Scientist: What is the target, and how does the starting design sit on it?

Colleague: The target is an MmcQ/YjbR family DNA-binding protein from Bacteroidales, possibly a single domain of it: MDIEALRDYCLSKGLATECFPFDETTLVFKVGSKMFAWVDLENPEWVILKSDPDEAIDLRDRYADILPAYHMNKKHWIQVRLEGGVPARVLKELVDCSYRLVIAKMTRKERMSLFPDGKYF

Scientist: The binder is a nanobody, numbered sequentially along its chain, and it starts as: QVQLQESGGGLVQSGGSLRLSCAASRNIDDFIFMGWYRQAPGNQRELVASIMGDGTAKYVDSVKGRFTISRDIAENTVYLQMNSLNPEDTAVYYCKGYELIDDTLDDYWGKGTQVTVSS

Structure prediction before any mutation:
Amino acid sequence: MDIEALRDYCLSKGLATECFPFDETTLVFKVGSKMFAWVDLENPEWVILKSDPDEAIDLRDRYADILPAYHMNKKHWIQVRLEGGVPARVLKELVDCSYRLVIAKMTRKERMSLFPDGKYF
Amino acid sequence: QVQLQESGGGLVQSGGSLRLSCAASRNIDDFIFMGWYRQAPGNQRELVASIMGDGTAKYVDSVKGRFTISRDIAENTVYLQMNSLNPEDTAVYYCKGYELIDDTLDDYWGKGTQVTVSS
């Protein structure tokens, strides 16, 4: 799965947006105010995603191409090599998990504004 | 609310040096990005130098080799050392930070500090 396919998949998530918040090379994917994925376009072989800490340990044991995230000082973020040993199906599942994890952290006000039916997956 | 306060600006002769400081009211370990921007009269505000949460620094071409961004986590302060200044560096310099708390990416601007380089 290449970076353009990853970008398209991230943007396919409900109400997902993209931006360059810091500079012209740091691409961030958001839902509402929450960041769920990002890529440094100067090092485009990695995507950074949120993960549950216990699941992240298991993922890193299974896949050489999953590492603790660069530039992040948090145990909840992993980096996944694109076009490597991680199957596209698994990468899509990891994007979905990251998306759900950040929505779970939204305030009630923000969640109701974005998803008035209370349904988001 | 995060407050960013710049200091260290002033009037300096061409070829001189200044050191700008940006003091944060909250722990800068929580910032994924901090940057120095500048705005000359009649121009848009532009990024000059940045530092990521792991300390990786980046610079625009016009300041490479002359400016150095650094941080002191213990003092909650980001610095911009400016050497070999020329009149084209005259601008208001702003500190900006992006904080990542509970996956929310929020940005904060300082109020700016004037740098004037005379010929």

Colleague: Its I32, F33, M52, Y98 and L105 gather around the target's loop residue F22. In CDR2, D54 hydrogen-bonds to the target's H71, and K58 forms salt bridges with the target's D23 and E42. In CDR3, L100 lies against the target's M35, M72 and W77, while D103 pairs backbones with that M35 and forms a salt bridge with the target's K50. All the structures and outcomes we discuss are computed predictions about the interface, not measurements.

Scientist: Is the mutant with T to W at position 104 an improvement over the starting design?

Colleague: No, it's a predicted step backward, so the parent stays. T104 in CDR3 hydrogen-bonds to the target's K34. Tryptophan gives that up to lie against the target's S33, K34 and E110. A large aromatic ring may be a poor trade for a hydrogen bond in such polar surroundings.

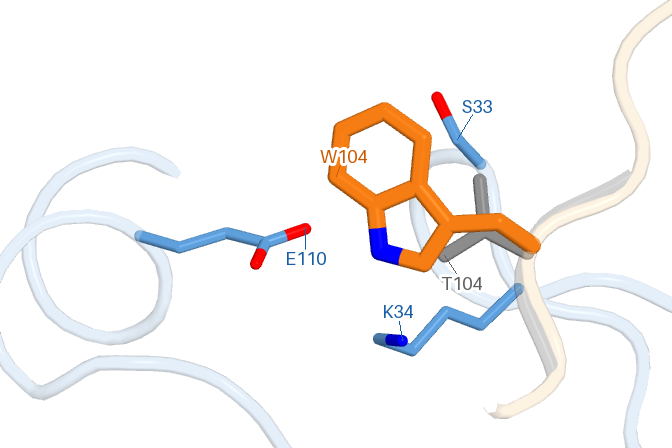
T to W at binder position 104 near the target's S33, K34 and E110, with the old side chain gray, the new one orange and target residues blue. Dashes in these pictures mark polar contacts in a single prediction; the text counts only contacts that most of the models share.

Scientist: Does F to P at position 33 make this a better binder?

Colleague: No, the prediction is a worse one, and we keep the parent. Both side chains touch the target's F22, so the contacts alone don't explain it. Proline offers less surface and constrains the CDR1 backbone, and either could matter.

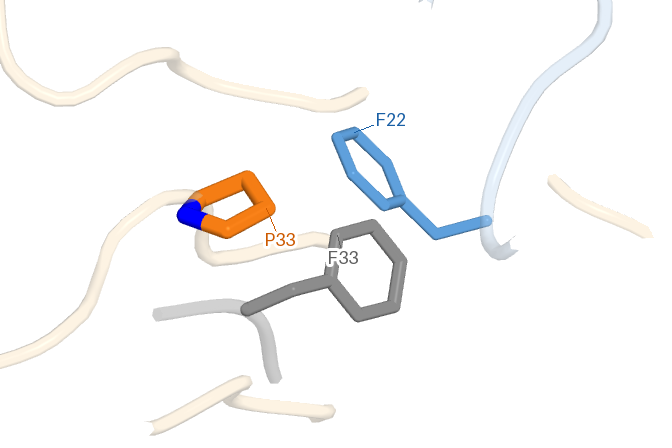
F to P at binder position 33, with the target's F22.

Scientist: If we introduce D to W at position 54 and T to Q at position 104, should we expect the binder to improve?

Colleague: Yes, improvement is expected, and this mutant becomes the parent. Position 54 trades its hydrogen bond to the target's H71 for packing against the target's W38, I48 and M72, a nonpolar patch that plausibly suits tryptophan. Q104 hydrogen-bonds to the target's S33 instead of K34. The substitutions arrive together, so neither gets sole credit.

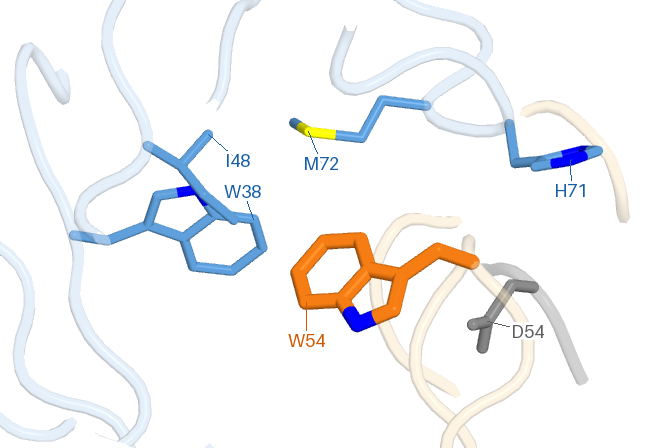
D to W at binder position 54, with the target's W38, I48, H71 and M72.

Scientist: Can you tell me whether Y to M at position 98 damages the interface?

Colleague: It likely benefits binding, by the prediction, and M98 is carried forward. This CDR3 residue loses tyrosine's hydrogen bond to the backbone of the target's P21 but still packs against the target's F22. My inference is that a nonpolar side chain smaller than tyrosine fits more comfortably there.

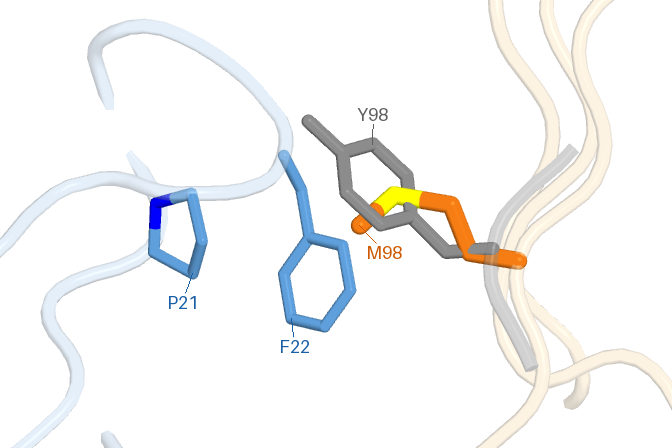
Y to M at binder position 98, with the target's P21 and F22.

Scientist: Take M to F at position 52, W to S at position 54 and Q to V at position 104. Is that an improvement over the parent?

Colleague: Yes, a predicted improvement, and all three enter the new parent. Where M52 touches only the target's F22, F52 also reaches its W38 and H71. Position 54 leaves the target's W38, stays against its Y70 and, as serine, hydrogen-bonds to its H71. V104 rests on the target's S33 without glutamine's hydrogen bond. Perhaps F52 takes over the aromatic packing and leaves room for a small polar neighbor, but no mutant separates these effects.

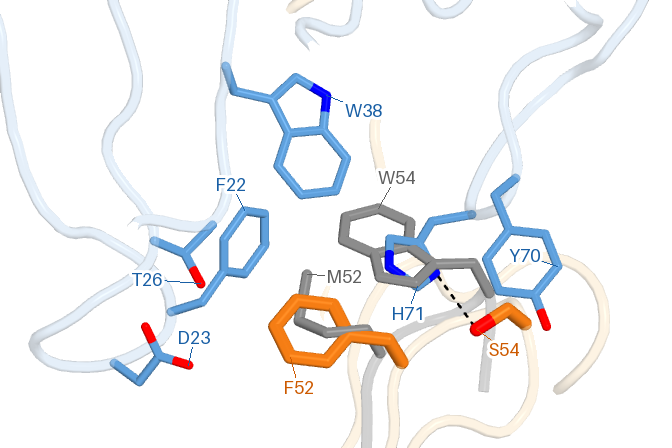
M to F at binder position 52 and W to S at position 54, with the target's F22, D23, T26, W38, Y70 and H71.

Scientist: Do L to A at position 100 and D to L at position 103 make a better binder?

Colleague: No, a far worse one in the prediction, so both are dropped. In the parent, L100 covers the target's M35 and W77, and D103 pairs with the target's K50. The mutant has no reliable pose, so I can't describe new contacts. Shrinking one side chain while putting a branched, nonpolar one near lysines may unseat CDR3.

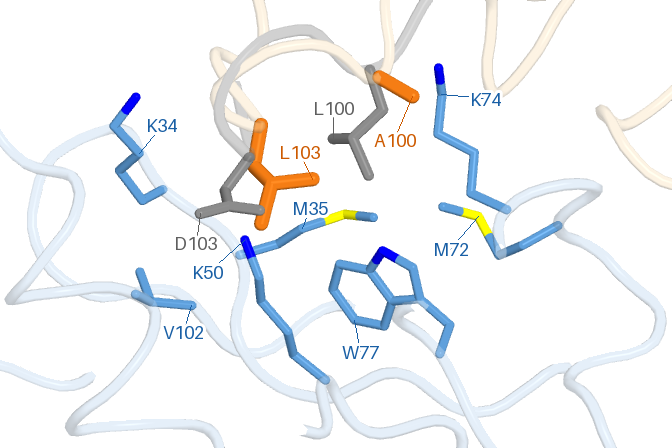
L to A at binder position 100 and D to L at position 103, with target residues including M35, K50 and W77.

Scientist: With I to V at position 32, E to L at position 99 and D to V at position 106, should we expect improvement?

Colleague: No, expect no meaningful change, and the parent stands. I32 touches the target's F22, W38 and M72, whereas the shorter valine keeps only F22. CDR3 positions 99 and 106 have no lasting target contact before or after, which may be why losing their charges seems to matter little.

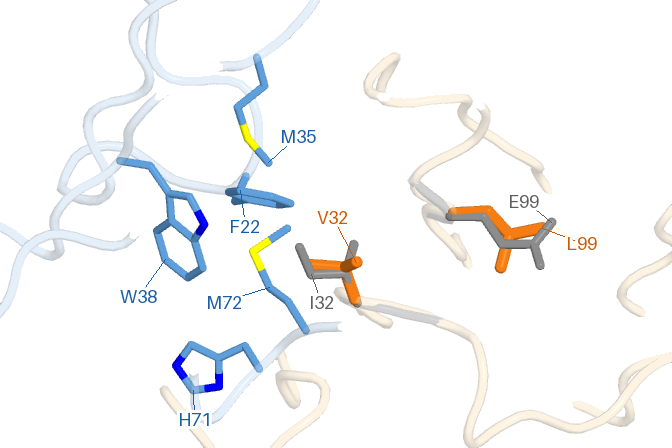
I to V at binder position 32 and E to L at position 99, with target residues including F22, W38 and M72.

Scientist: Is the interface damaged by I to V at position 32, D to A at position 103 and D to V at position 106?

Colleague: No, predicted binding likely holds, though with no gain to carry forward. V32 touches the target's F22 and M72, and V106 stays out of contact. A103 loses the salt bridge to the target's K50, but keeps the backbone hydrogen bond with its M35 and packs against its K34, W77 and V102. That suggests the salt bridge is dispensable, at least in this combination.

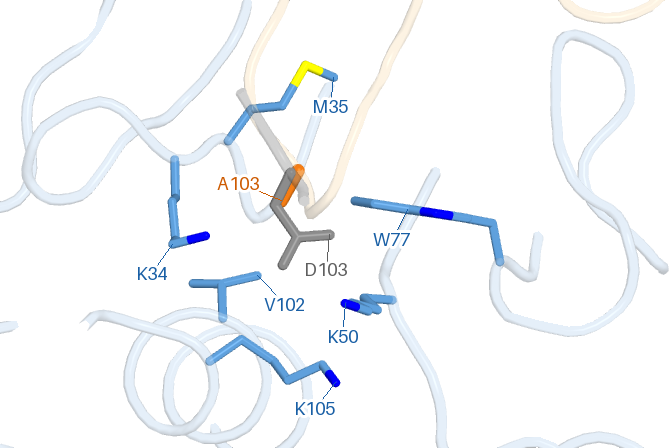
D to A at binder position 103, with target residues including K34, M35, K50 and W77.

Scientist: Is the mutant with I to A at position 32 and M to F at position 98 an improvement?

Colleague: No, it's a large predicted step backward, and the parent remains. A32 no longer holds any of isoleucine's contacts. F98 touches the target's P21 as well as F22, while the binder's S54 loses its hydrogen bond to the target's H71. Alanine may leave a gap, or the ring at 98 may shift the fit; I can't divide the blame.

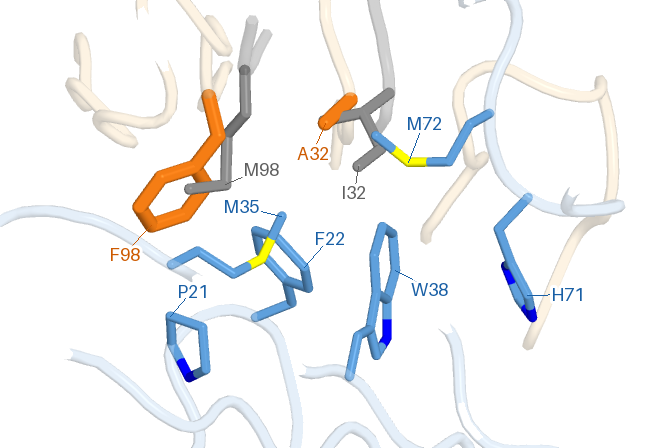
I to A at binder position 32 and M to F at position 98, with target residues including P21, F22, W38 and M72.

Scientist: Do K to T at position 58, V to L at position 104 and L to G at position 105 give a better binder?

Colleague: No, a much worse one is predicted, with no trustworthy pose, so none is kept. The parent's K58 forms salt bridges with the target's D23, D40 and E42, which short, neutral threonine cannot do. Glycine removes the side chain that covers the target's P21, F22 and M35, and leucine adds bulk where valine meets the target's S33. Any of these could contribute.

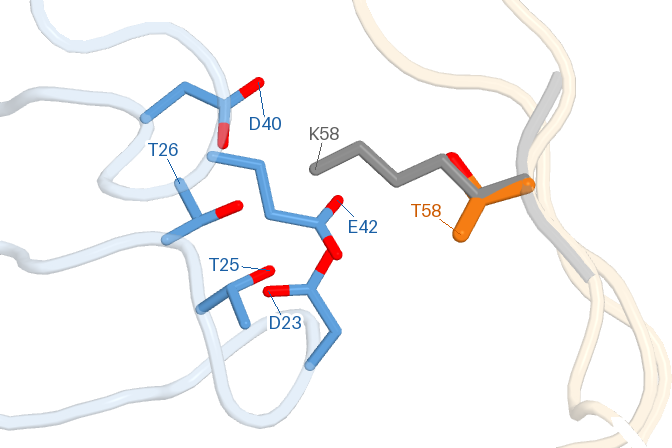
K to T at binder position 58, laid onto the parent's pose, with the target's D23, T25, T26, D40 and E42.

Scientist: If we introduce T to I at position 56 and M to I at position 98, should the binder improve?

Colleague: No, expect about the same, so the parent is unchanged. In CDR2, T56 only grazes the target's Y70 and H71, and isoleucine packs against both. I98 meets the target's F22 as methionine does. The extra contact brings no evident gain.

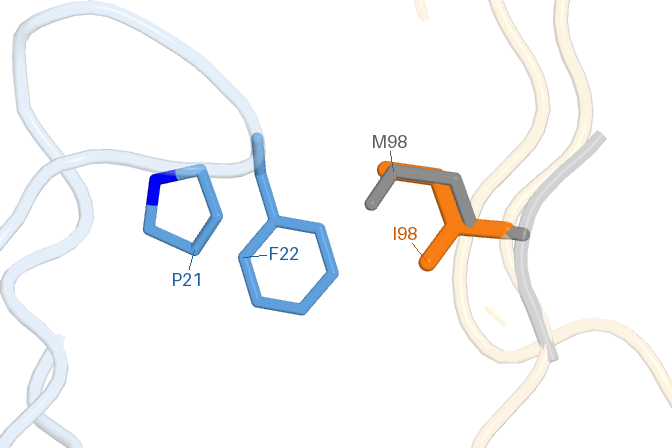
M to I at binder position 98, with the target's P21 and F22.

Scientist: Can you tell me whether D to P at position 103 damages the interface?

Colleague: Yes, predicted binding likely suffers badly, and D103 stays. Proline keeps a backbone hydrogen bond with the target's M35 but loses the salt bridge to its K50. The alanine mutant tolerates that loss, so I suspect proline's rigid ring distorts the loop. Consistent with that, the binder's D102 loses its backbone hydrogen bond to the target's K34, and the binder's V104 leaves the target's S33.

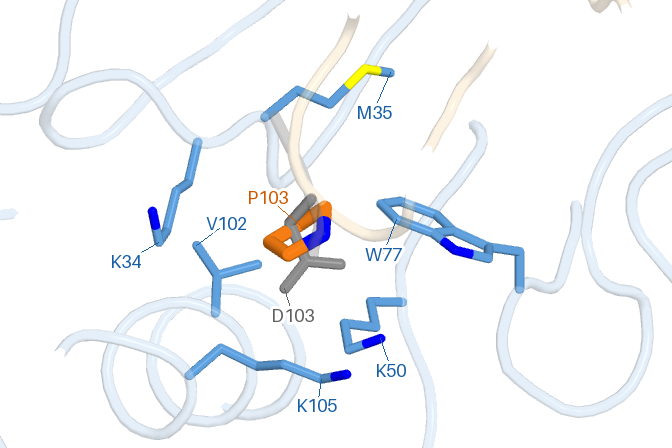
D to P at binder position 103, with target residues including K34, M35, K50 and V102.

Scientist: Are I to V at position 32, T to I at position 56 and K to Y at position 96 an improvement together?

Colleague: No, they're a big step backward in the prediction, and we stay with the parent. V32 keeps only the target's W38, and I56 makes no stable contact. K96 in CDR3 just brushes the target's P21, while tyrosine packs against its F22. The binder also loses S54's hydrogen bond to the target's H71 and K58's salt bridge to the target's D23. V32 and I56 each appear in mutants that hold level, so Y96 is the likeliest cause, though it isn't isolated.

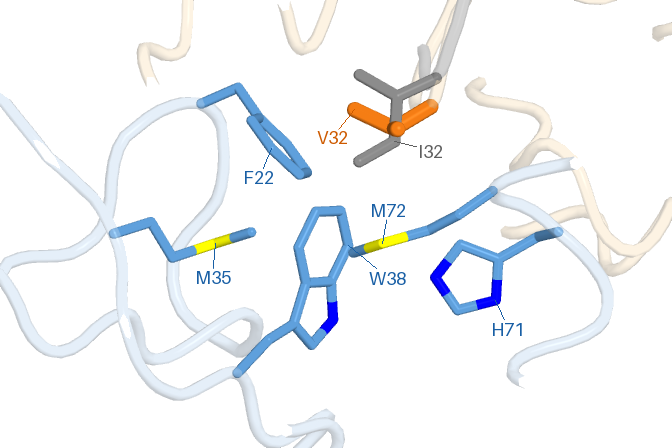
I to V at binder position 32, with the target's F22, M35, W38, H71 and M72.

Scientist: Does F to W at position 52 make this a better binder?

Colleague: No, it's predicted to be no different, so F52 is retained. Tryptophan keeps the contacts with the target's F22, W38 and H71 and adds its T26. However, the binder's I32 loses the target's W38, and K58 loses its salt bridge to the target's D23. Gains and losses may cancel.

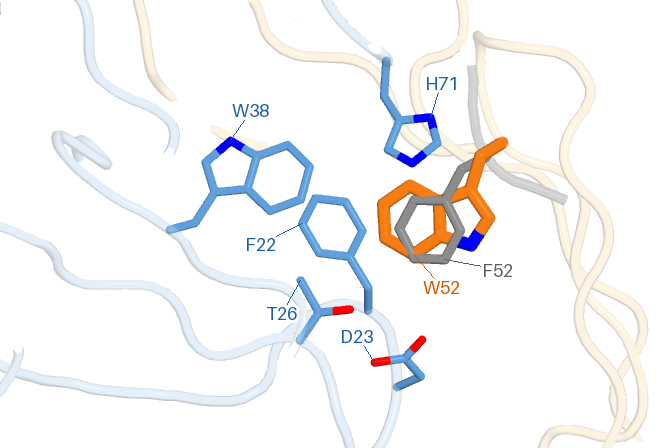
F to W at binder position 52, with the target's F22, D23, T26, W38 and H71.

Scientist: With M to I at position 98 alone, should we expect improvement?

Colleague: No, expect no real change, and the parent keeps M98. Both residues pack against the target's F22, so this spot seems to accept either medium-sized nonpolar side chain.

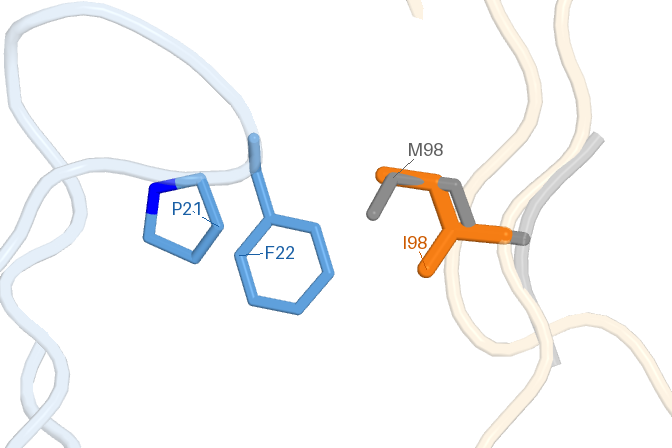
M to I at binder position 98, beside the target's P21 and F22.

Scientist: Do F to M at position 52, D to Y at position 103 and L to K at position 105 damage the interface?

Colleague: Yes, binding likely suffers greatly in the prediction, no dependable pose emerges, and the parent stays. Methionine gives up the ring that meets the target's F22, W38 and H71, though earlier parents manage with it. Tyrosine may crowd the spot beside the target's K34 and K50, and lysine brings charge where leucine covers the target's nonpolar P21, F22 and M35. Their shares are unknown.

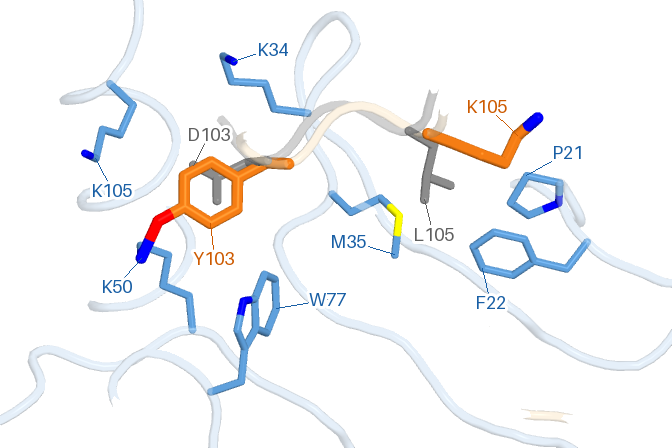
D to Y at binder position 103 and L to K at position 105, with target residues including P21, F22, K34, M35 and K50.

Scientist: Which design is best overall?

Colleague: The parent carrying F52, S54, M98 and V104, which has a confidently modelled interface and is predicted to be far better than the start: QVQLQESGGGLVQSGGSLRLSCAASRNIDDFIFMGWYRQAPGNQRELVASIFGSGTAKYVDSVKGRFTISRDIAENTVYLQMNSLNPEDTAVYYCKGMELIDDVLDDYWGKGTQVTVSS

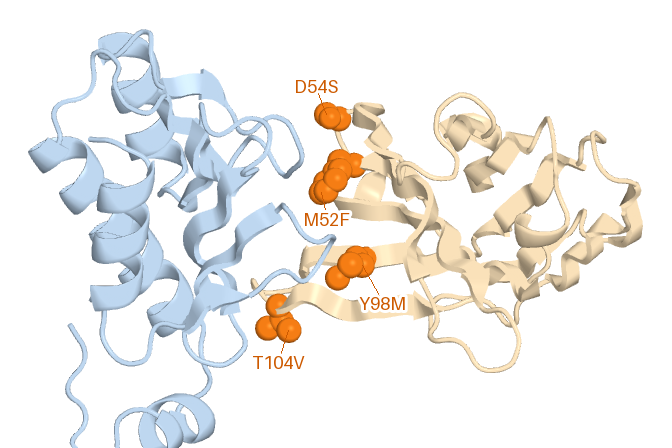
The final complex, with the target pale blue, the binder pale orange and side chains that differ from the start as orange spheres.

Scientist: So what does this target want from a binder?

Colleague: The predictions favor a nonpolar collar around the target's F22: isoleucine or valine at binder position 32, phenylalanine at 33, phenylalanine or tryptophan at 52, methionine or isoleucine at 98, and leucine at 105. The best design also has L100 against the target's M35 and W77, S54 bonding to its H71, and K58 facing its acidic D23, D40 and E42, although support for these and for L105 comes from combined substitutions. At binder position 103, aspartate or alanine works, apparently by preserving the loop's backbone bonds to the target's K34 and M35.

The predictions disfavor proline at binder positions 33 and 103, tryptophan at 104, and tyrosine at 98. Less certainly, they warn against large side chains at 103, tyrosine at 96, and stripping back the side chains at 32, 58, 100 or 105.